Fitting a nanobody to the helices and loops of a DUF4279 protein

This site on a DUF4279 domain-containing protein from Xanthomonadales mixes greasy side chains with acids, amides and backbone groups. A binder has to cover the former without depriving the latter of hydrogen bonds. All the structures and binding effects described here were computed, not measured.

Target: MTAVMKRKVVSLTFRGFEIDPCQVEALLGVSASSVGRRGSPVKPGVETVLLRSFAKFAIELDAGCRLDEVVPSLLNRLGGVEKISQVRDAVSPEFFELDITWPVKWSDEQEGGFFPTHVIADLFHLKCALSFGFV

Starting nanobody: QVQLVESGGGLVQPRGSLRLSCAASGFTFSIKIMSWYRQAPGKEREMVSTILIRAPISNYSDSVKGRFTISRDNAKNTVYLHMNSLKPEDTAVYYCNAFTKKGNPWGQGTQVTVSS

The two are predicted to dock like this:
Amino acid sequence: MTAVMKRKVVSLTFRGFEIDPCQVEALLGVSASSVGRRGSPVKPGVETVLLRSFAKFAIELDAGCRLDEVVPSLLNRLGGVEKISQVRDAVSPEFFELDITWPVKWSDEQEGGFFPTHVIADLFHLKCALSFGFV
Amino acid sequence: QVQLVESGGGLVQPRGSLRLSCAASGFTFSIKIMSWYRQAPGKEREMVSTILIRAPISNYSDSVKGRFTISRDNAKNTVYLHMNSLKPEDTAVYYCNAFTKKGNPWGQGTQVTVSS
Repeated sequence: MTAVMKRKVVSLTFRGFEIDPCQVEALLGVSASSVGRRGSPVKPGVETVLLRSFAKFAIELDAGCRLDEVVPSLLNRLGGVEKISQVRDAVSPEFFELDITWPVKWSDEQEGGFFPTHVIADLFHLKCALSFGFV
Repeated sequence: QVQLVESGGGLVQPRGSLRLSCAASGFTFSIKIMSWYRQAPGKEREMVSTILIRAPISNYSDSVKGRFTISRDNAKNTVYLHMNSLKPEDTAVYYCNAFTKKGNPWGQGTQVTVSS
């Protein structure tokens, strides 16, 4: 089995809304990386069901990419801050989060990132929470 | 409460056109999103088009892109689906749906039949 290099992932997730997840995709004009409908099984074949619908829009980047570049790239891919804000307002999700997954397992290198003030301002305007996962 | 009434369905030949209307009444200022869905016999209901009421954002399913256009007339509280280049595959009952603060009402549906 060939080892697969894990990559940084940044995602924007709408969670806890009443419309179909396909409507969120349509309004943004971008296919989600994953979706789930409230009441559907969490995974195929399990009894546990999703308590909330979600639509996740992710971007994977090579190990050398920086957070201050990745986040604006994701927002631009989704149509920009103003469009995203208008869609978020209409969809009215319970949770609206920017998630960062940073693969650090099996690495002894020092890694860090920063958000410049203009990225922080965009996230504030979007009223989105920020979540980190080091894996 | 919001009530939705669809109209404009009918029998049309292939490559023909129809315009569907969805008139909203009641507490209409609460409507955030209007959508058209369709359901053919033996199939699951599917989204056709969706539009925001307060922003110039709309889109379509891949199966109708380039052939159908959604539009709105806010003065009449009405959303339209302009259907062009109709195919037999478009035969279905078409439903209007609204998303509001208080719920997601559906209209009763209007039949579109495409046949020669």

Numbering is sequential along each chain rather than by an antibody scheme, and target residues are always labelled as such. Initially, the nanobody's I33, T50, L52 and I57 lay across a patch formed by target I19, L27 and A90, while S35, Y37 and N59 made hydrogen bonds around it. Each step mutated the baseline, the best design up to that point.

1. The first step combined K32->T, I33->V, N59->F and F99->Y, and predicted binding was far weaker. No reliable pose emerged. K32 had hydrogen-bonded to target S92 and N59 to the backbone of target A26, so losing these bonds may have hurt, but no mutation could be singled out.

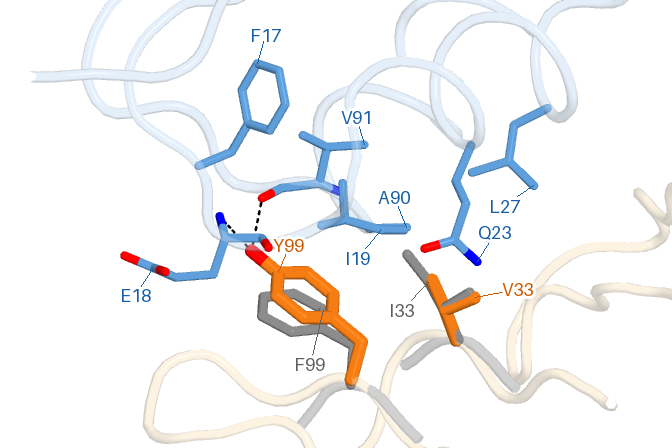
F99->Y and I33->V near target E18, I19 and A90, with old side chains gray, new ones orange and target residues blue. Only one of the repeated predictions is pictured each time, with dashes for its possible hydrogen bonds; the description keeps to bonds found in a majority of the models.

2. With F99->H alone, in CDR3, computed binding went up. Phenylalanine had touched target E18 and I19, and histidine kept only I19. However, N104 gained a hydrogen bond to the backbone of target E18, and framework Y37 settled against target Q23. A more polar ring may have suited this partly acidic loop. This became the baseline.

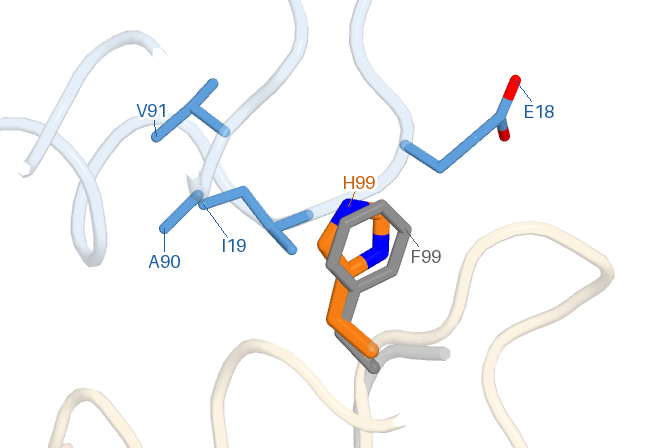
F99->H beside target E18 and I19.

3. I33->S, T50->S and N104->T together made predicted binding much weaker. The complex could not be modelled with confidence. Both serines removed carbon from side chains that had covered target I19, A90 and L27, plausibly thinning the hydrophobic contact.

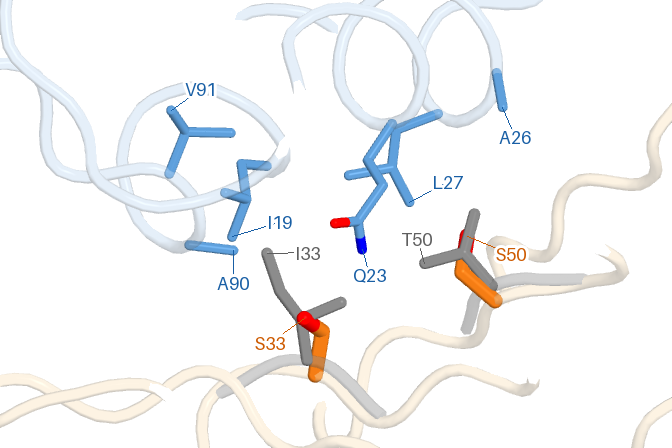
I33->S and T50->S near target I19, L27 and A90, with the variant laid onto the earlier design's pose.

4. After I33->F, N59->I and N104->K, computed binding fell sharply. F33 touched target I19 but lost A90, and I59 traded its hydrogen bond for nonpolar contact with target A26 and L27. K104 still bonded to the target backbone, but K32, S35 and Y37 lost their bonds to target S92, Q23 and D20, respectively. The added bulk may have pushed these partners apart.

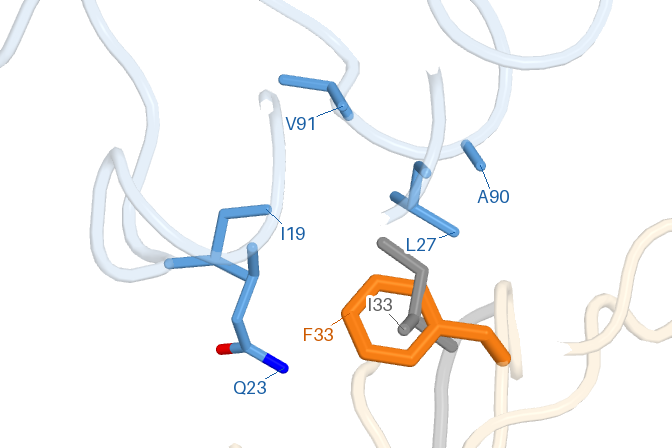
I33->F among target I19, L27 and A90.

5. F29->S, H99->Y, G103->E and N104->Y gave stronger predicted binding. Y99 lay against target E18, I19 and V91 and hydrogen-bonded to the last one's backbone. Y104 exchanged the bond to target E18 for one to Q23 while covering E18 and I19. Tyrosine's ring and hydroxyl plausibly suited this mixed surface, although K32 lost its bond to target S92. S29 and E103 made no lasting contact. All four mutations were carried forward.

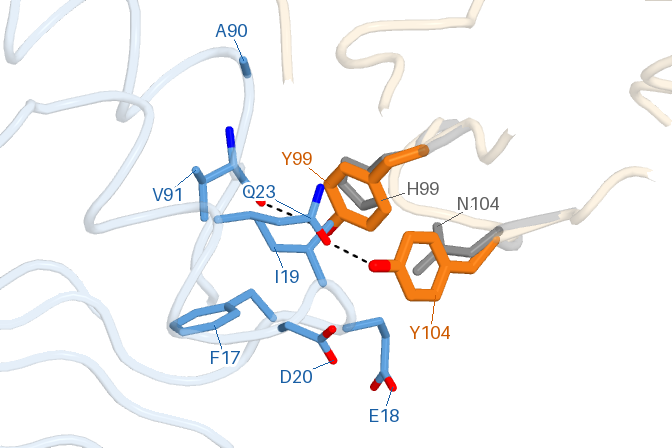
H99->Y and N104->Y near target E18, I19, Q23 and V91.

6. Next came K32->V, T100->N and Y104->L, and computed binding rose. V32 offered target A90 a small nonpolar neighbor, L104 touched only target I19, and N100 stayed clear of the target. K101 gained a hydrogen bond to the backbone of target D89, while Y99 let go of target V91. With hydrogen bonds lost as well as gained, the contacts did not fully explain the improvement. This design became the baseline.

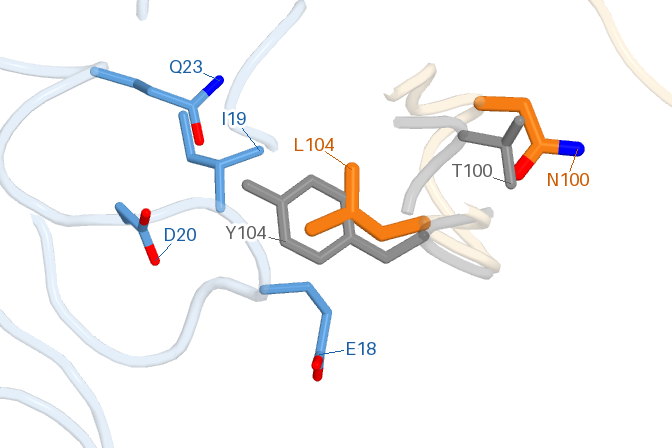
Y104->L and T100->N, with target E18, I19, D20 and Q23.

7. V32->K, S58->I, N100->T and L104->Y left predicted binding far weaker. This reversed the previous step and added I58, which had no stable target contact. Y104 hydrogen-bonded to target Q23 and the backbone of D20, but K101 lost its bond to target D89, and L52 shifted from target V87 to A90. Tyrosine's extra bonds were not enough to rescue the combination.

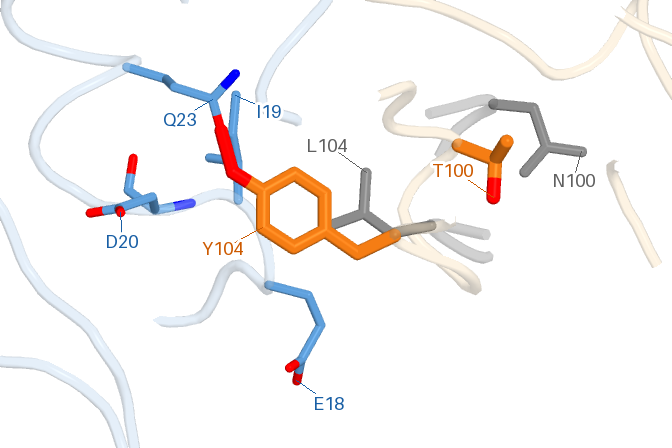
L104->Y and N100->T, with target I19, D20 and Q23.

8. The single CDR2 mutation L52->Y lowered computed binding. Leucine had nestled against target L27, Q86 and V87, whereas tyrosine touched Q86 and A90. Even a new salt bridge between K101 and target D89 did not compensate. The larger ring probably fitted poorly into the hydrophobic space between the helices.

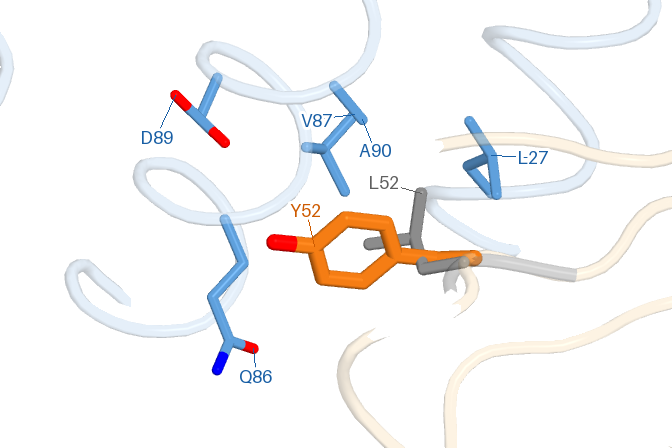
L52->Y among target L27, Q86, V87 and A90.

9. T50->S, also in CDR2, made predicted binding much weaker by itself. Serine still touched target L27, so the contacts did not account for the drop. Threonine's extra methyl may have filled space against that leucine or steadied the nanobody's strand. This mutation might also have contributed to the result of step 3.

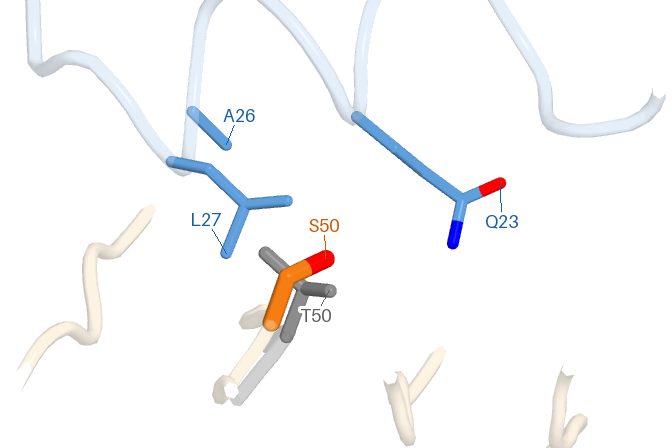
T50->S beside target A26 and L27.

10. With I57->E, N59->M, Y99->M and L104->H, computed binding plunged. No dependable pose was found. Glutamate put a charge where isoleucine had met target L27, K83 and Q86, and M59 lacked the amide suited to the backbone of target A26. Both CDR3 contacts with target I19 were altered too, leaving the cause unresolved.

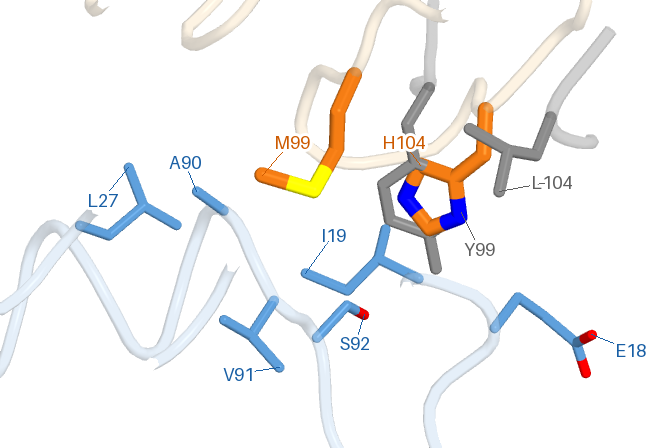
Y99->M and L104->H near target E18 and I19.

11. T50->M, L52->Q and L104->P produced far weaker predicted binding. The model gave no trustworthy placement. Around target L27, methionine needed more room and glutamine brought polarity to a greasy spot, while proline may have distorted CDR3.

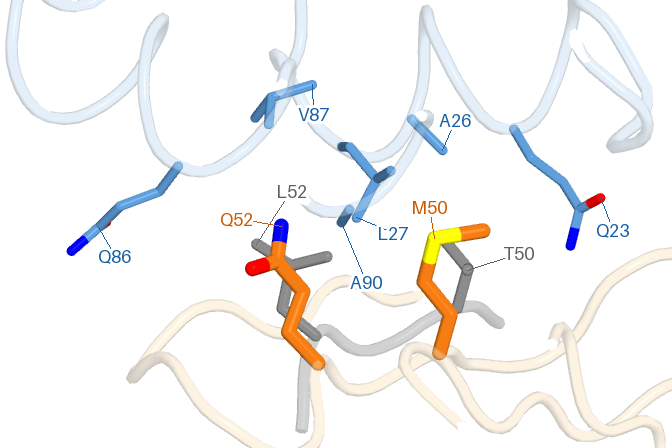
L52->Q and T50->M near target L27, Q86 and V87.

12. For I33->T, A55->V and I57->M, computed binding went down steeply. The pose was uncertain. By now I33, in CDR1, spanned target I19, L27, A90 and V91, making a smaller, more polar threonine there a reasonable suspect. The mutations facing target Q86 could also have contributed.

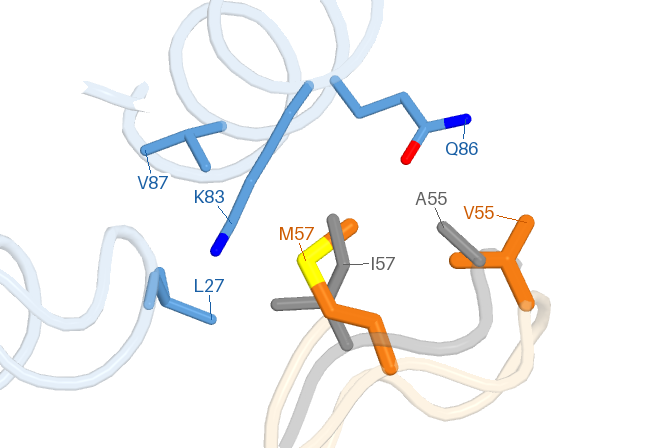
I57->M and A55->V near target L27, K83 and Q86.

13. I51->N, N59->V and K101->W weakened predicted binding greatly. W101 hydrogen-bonded to the backbone of target D89 and A90, but V59 lost the bond to target A26, and Y37 lost its bond to target D20. L52 and I57 slipped off target V87 and L27, respectively. I51 had only grazed the target, so asparagine there may have disturbed the nanobody's own core.

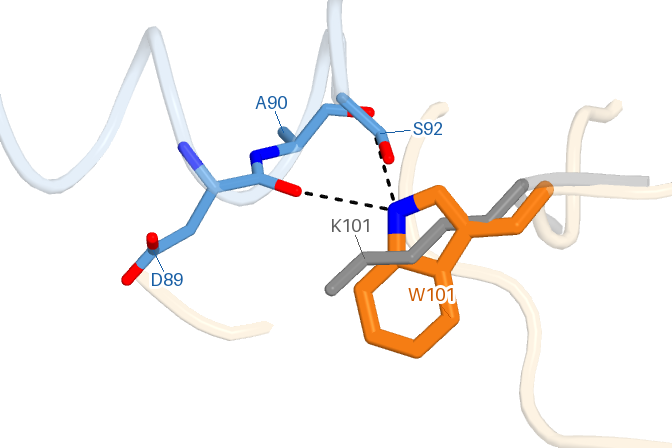
K101->W beside target D89, A90 and S92.

14. Under I33->E, I51->L and L104->A, computed binding dropped a long way. No convincing complex formed in the model. Burying glutamate among the target's nonpolar residues would probably be costly, and alanine offered less than leucine to cover target I19.

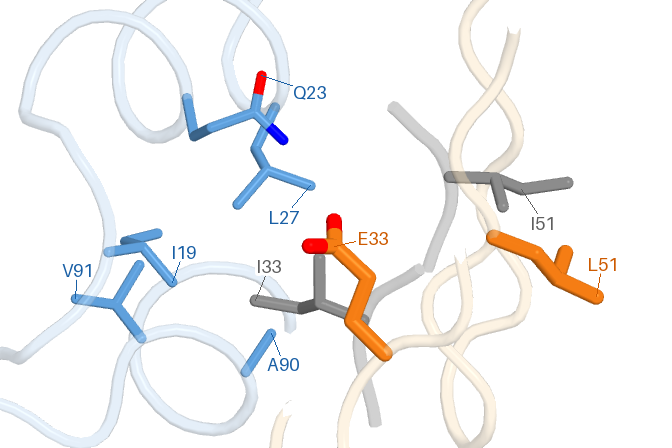
I33->E and I51->L, with target I19, L27, A90 and V91.

15. S35->G, I51->M and L104->I gave weaker predicted binding. M51 still only brushed target L27, and I104 still met target I19. Glycine, however, removed the CDR1 hydroxyl that had bonded to target Q23. Y37 also lost its bond to target D20, and I33 came away from target I19, suggesting that the polar contacts had helped seat the hydrophobic ones.

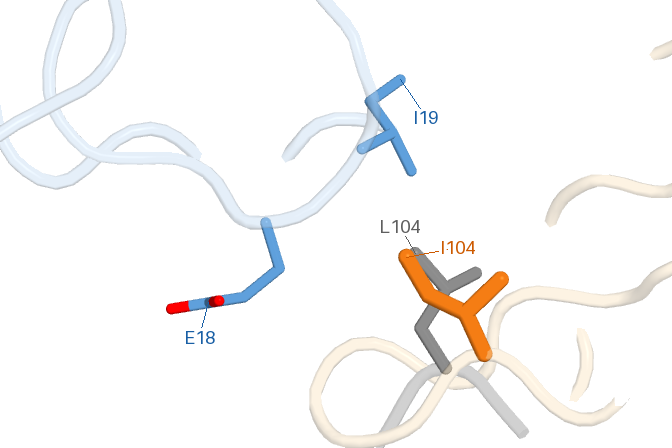
L104->I beside target E18 and I19.

16. V32->I, L52->I, A55->V and K101->R left computed binding essentially level. I32 and V55 kept their contacts with target A90 and Q86, and I52 retained target L27 and V87. R101 preserved the backbone bond to target D89 and added a bond to S92, while L104 lost target I19. Similar chemistry seemed to be tolerated, but the baseline was kept.

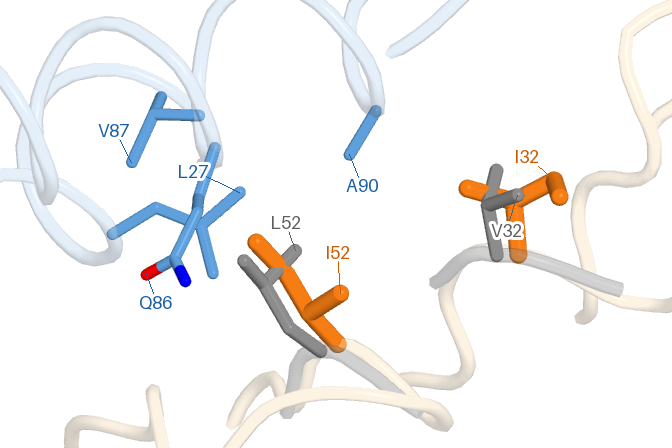
L52->I and V32->I near target L27, V87 and A90.

17. V32->R, S35->N, L52->F and I57->V made predicted binding far weaker. The nanobody could not be placed reliably. Arginine brought charge back beside target A90, asparagine enlarged the partner of target Q23, and phenylalanine may have fitted poorly against target L27 and V87, as tyrosine seemed to. Their effects could not be separated.

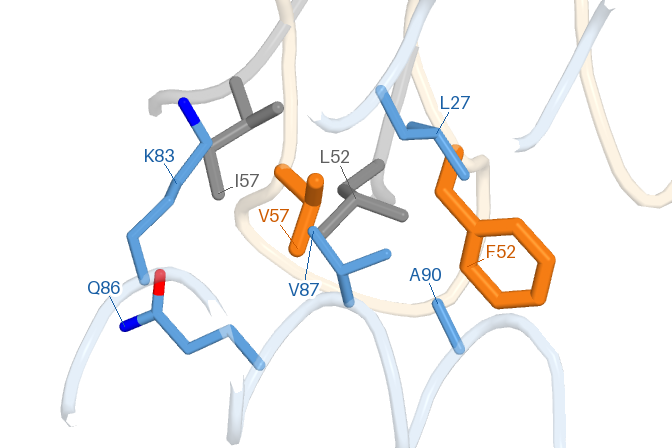
L52->F and I57->V among target L27, Q86 and V87.

The best design came from step 6 and differed from the start by F29->S, K32->V, F99->Y, T100->N, G103->E and N104->L. Its predicted binding was far stronger than the starting nanobody's, and its interface was modelled with confidence.

Final nanobody: QVQLVESGGGLVQPRGSLRLSCAASGFTSSIVIMSWYRQAPGKEREMVSTILIRAPISNYSDSVKGRFTISRDNAKNTVYLHMNSLKPEDTAVYYCNAYNKKELPWGQGTQVTVSS

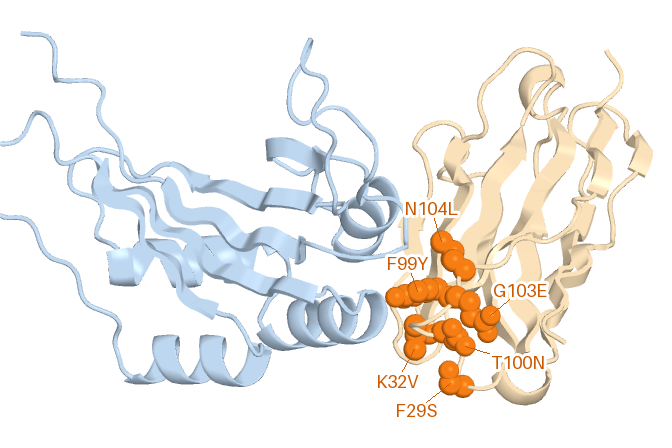
The final complex, with the target pale blue, the nanobody pale orange and side chains that differ from the start as orange spheres.

For this target, the predictions favor branched side chains over the hydrophobic patch: isoleucine at nanobody positions 33 and 57, threonine at 50, and leucine or perhaps isoleucine at 52. Around them, they favor S35 and Y37 bonding to target Q23 and D20, N59 to the backbone of target A26, and lysine or arginine at 101 to the backbone of target D89. A small aliphatic residue at 32 beside target A90, with Y99 and L104 covering target I19, completes the preferred surface.

The clearest things to avoid are serine at 50 and tyrosine at 52, each of which lowered computed binding alone. Evidence from combined mutations is less certain, but it argues against polar or bulky replacements at 33 and against giving up the hydrogen bonds at 35 and 59.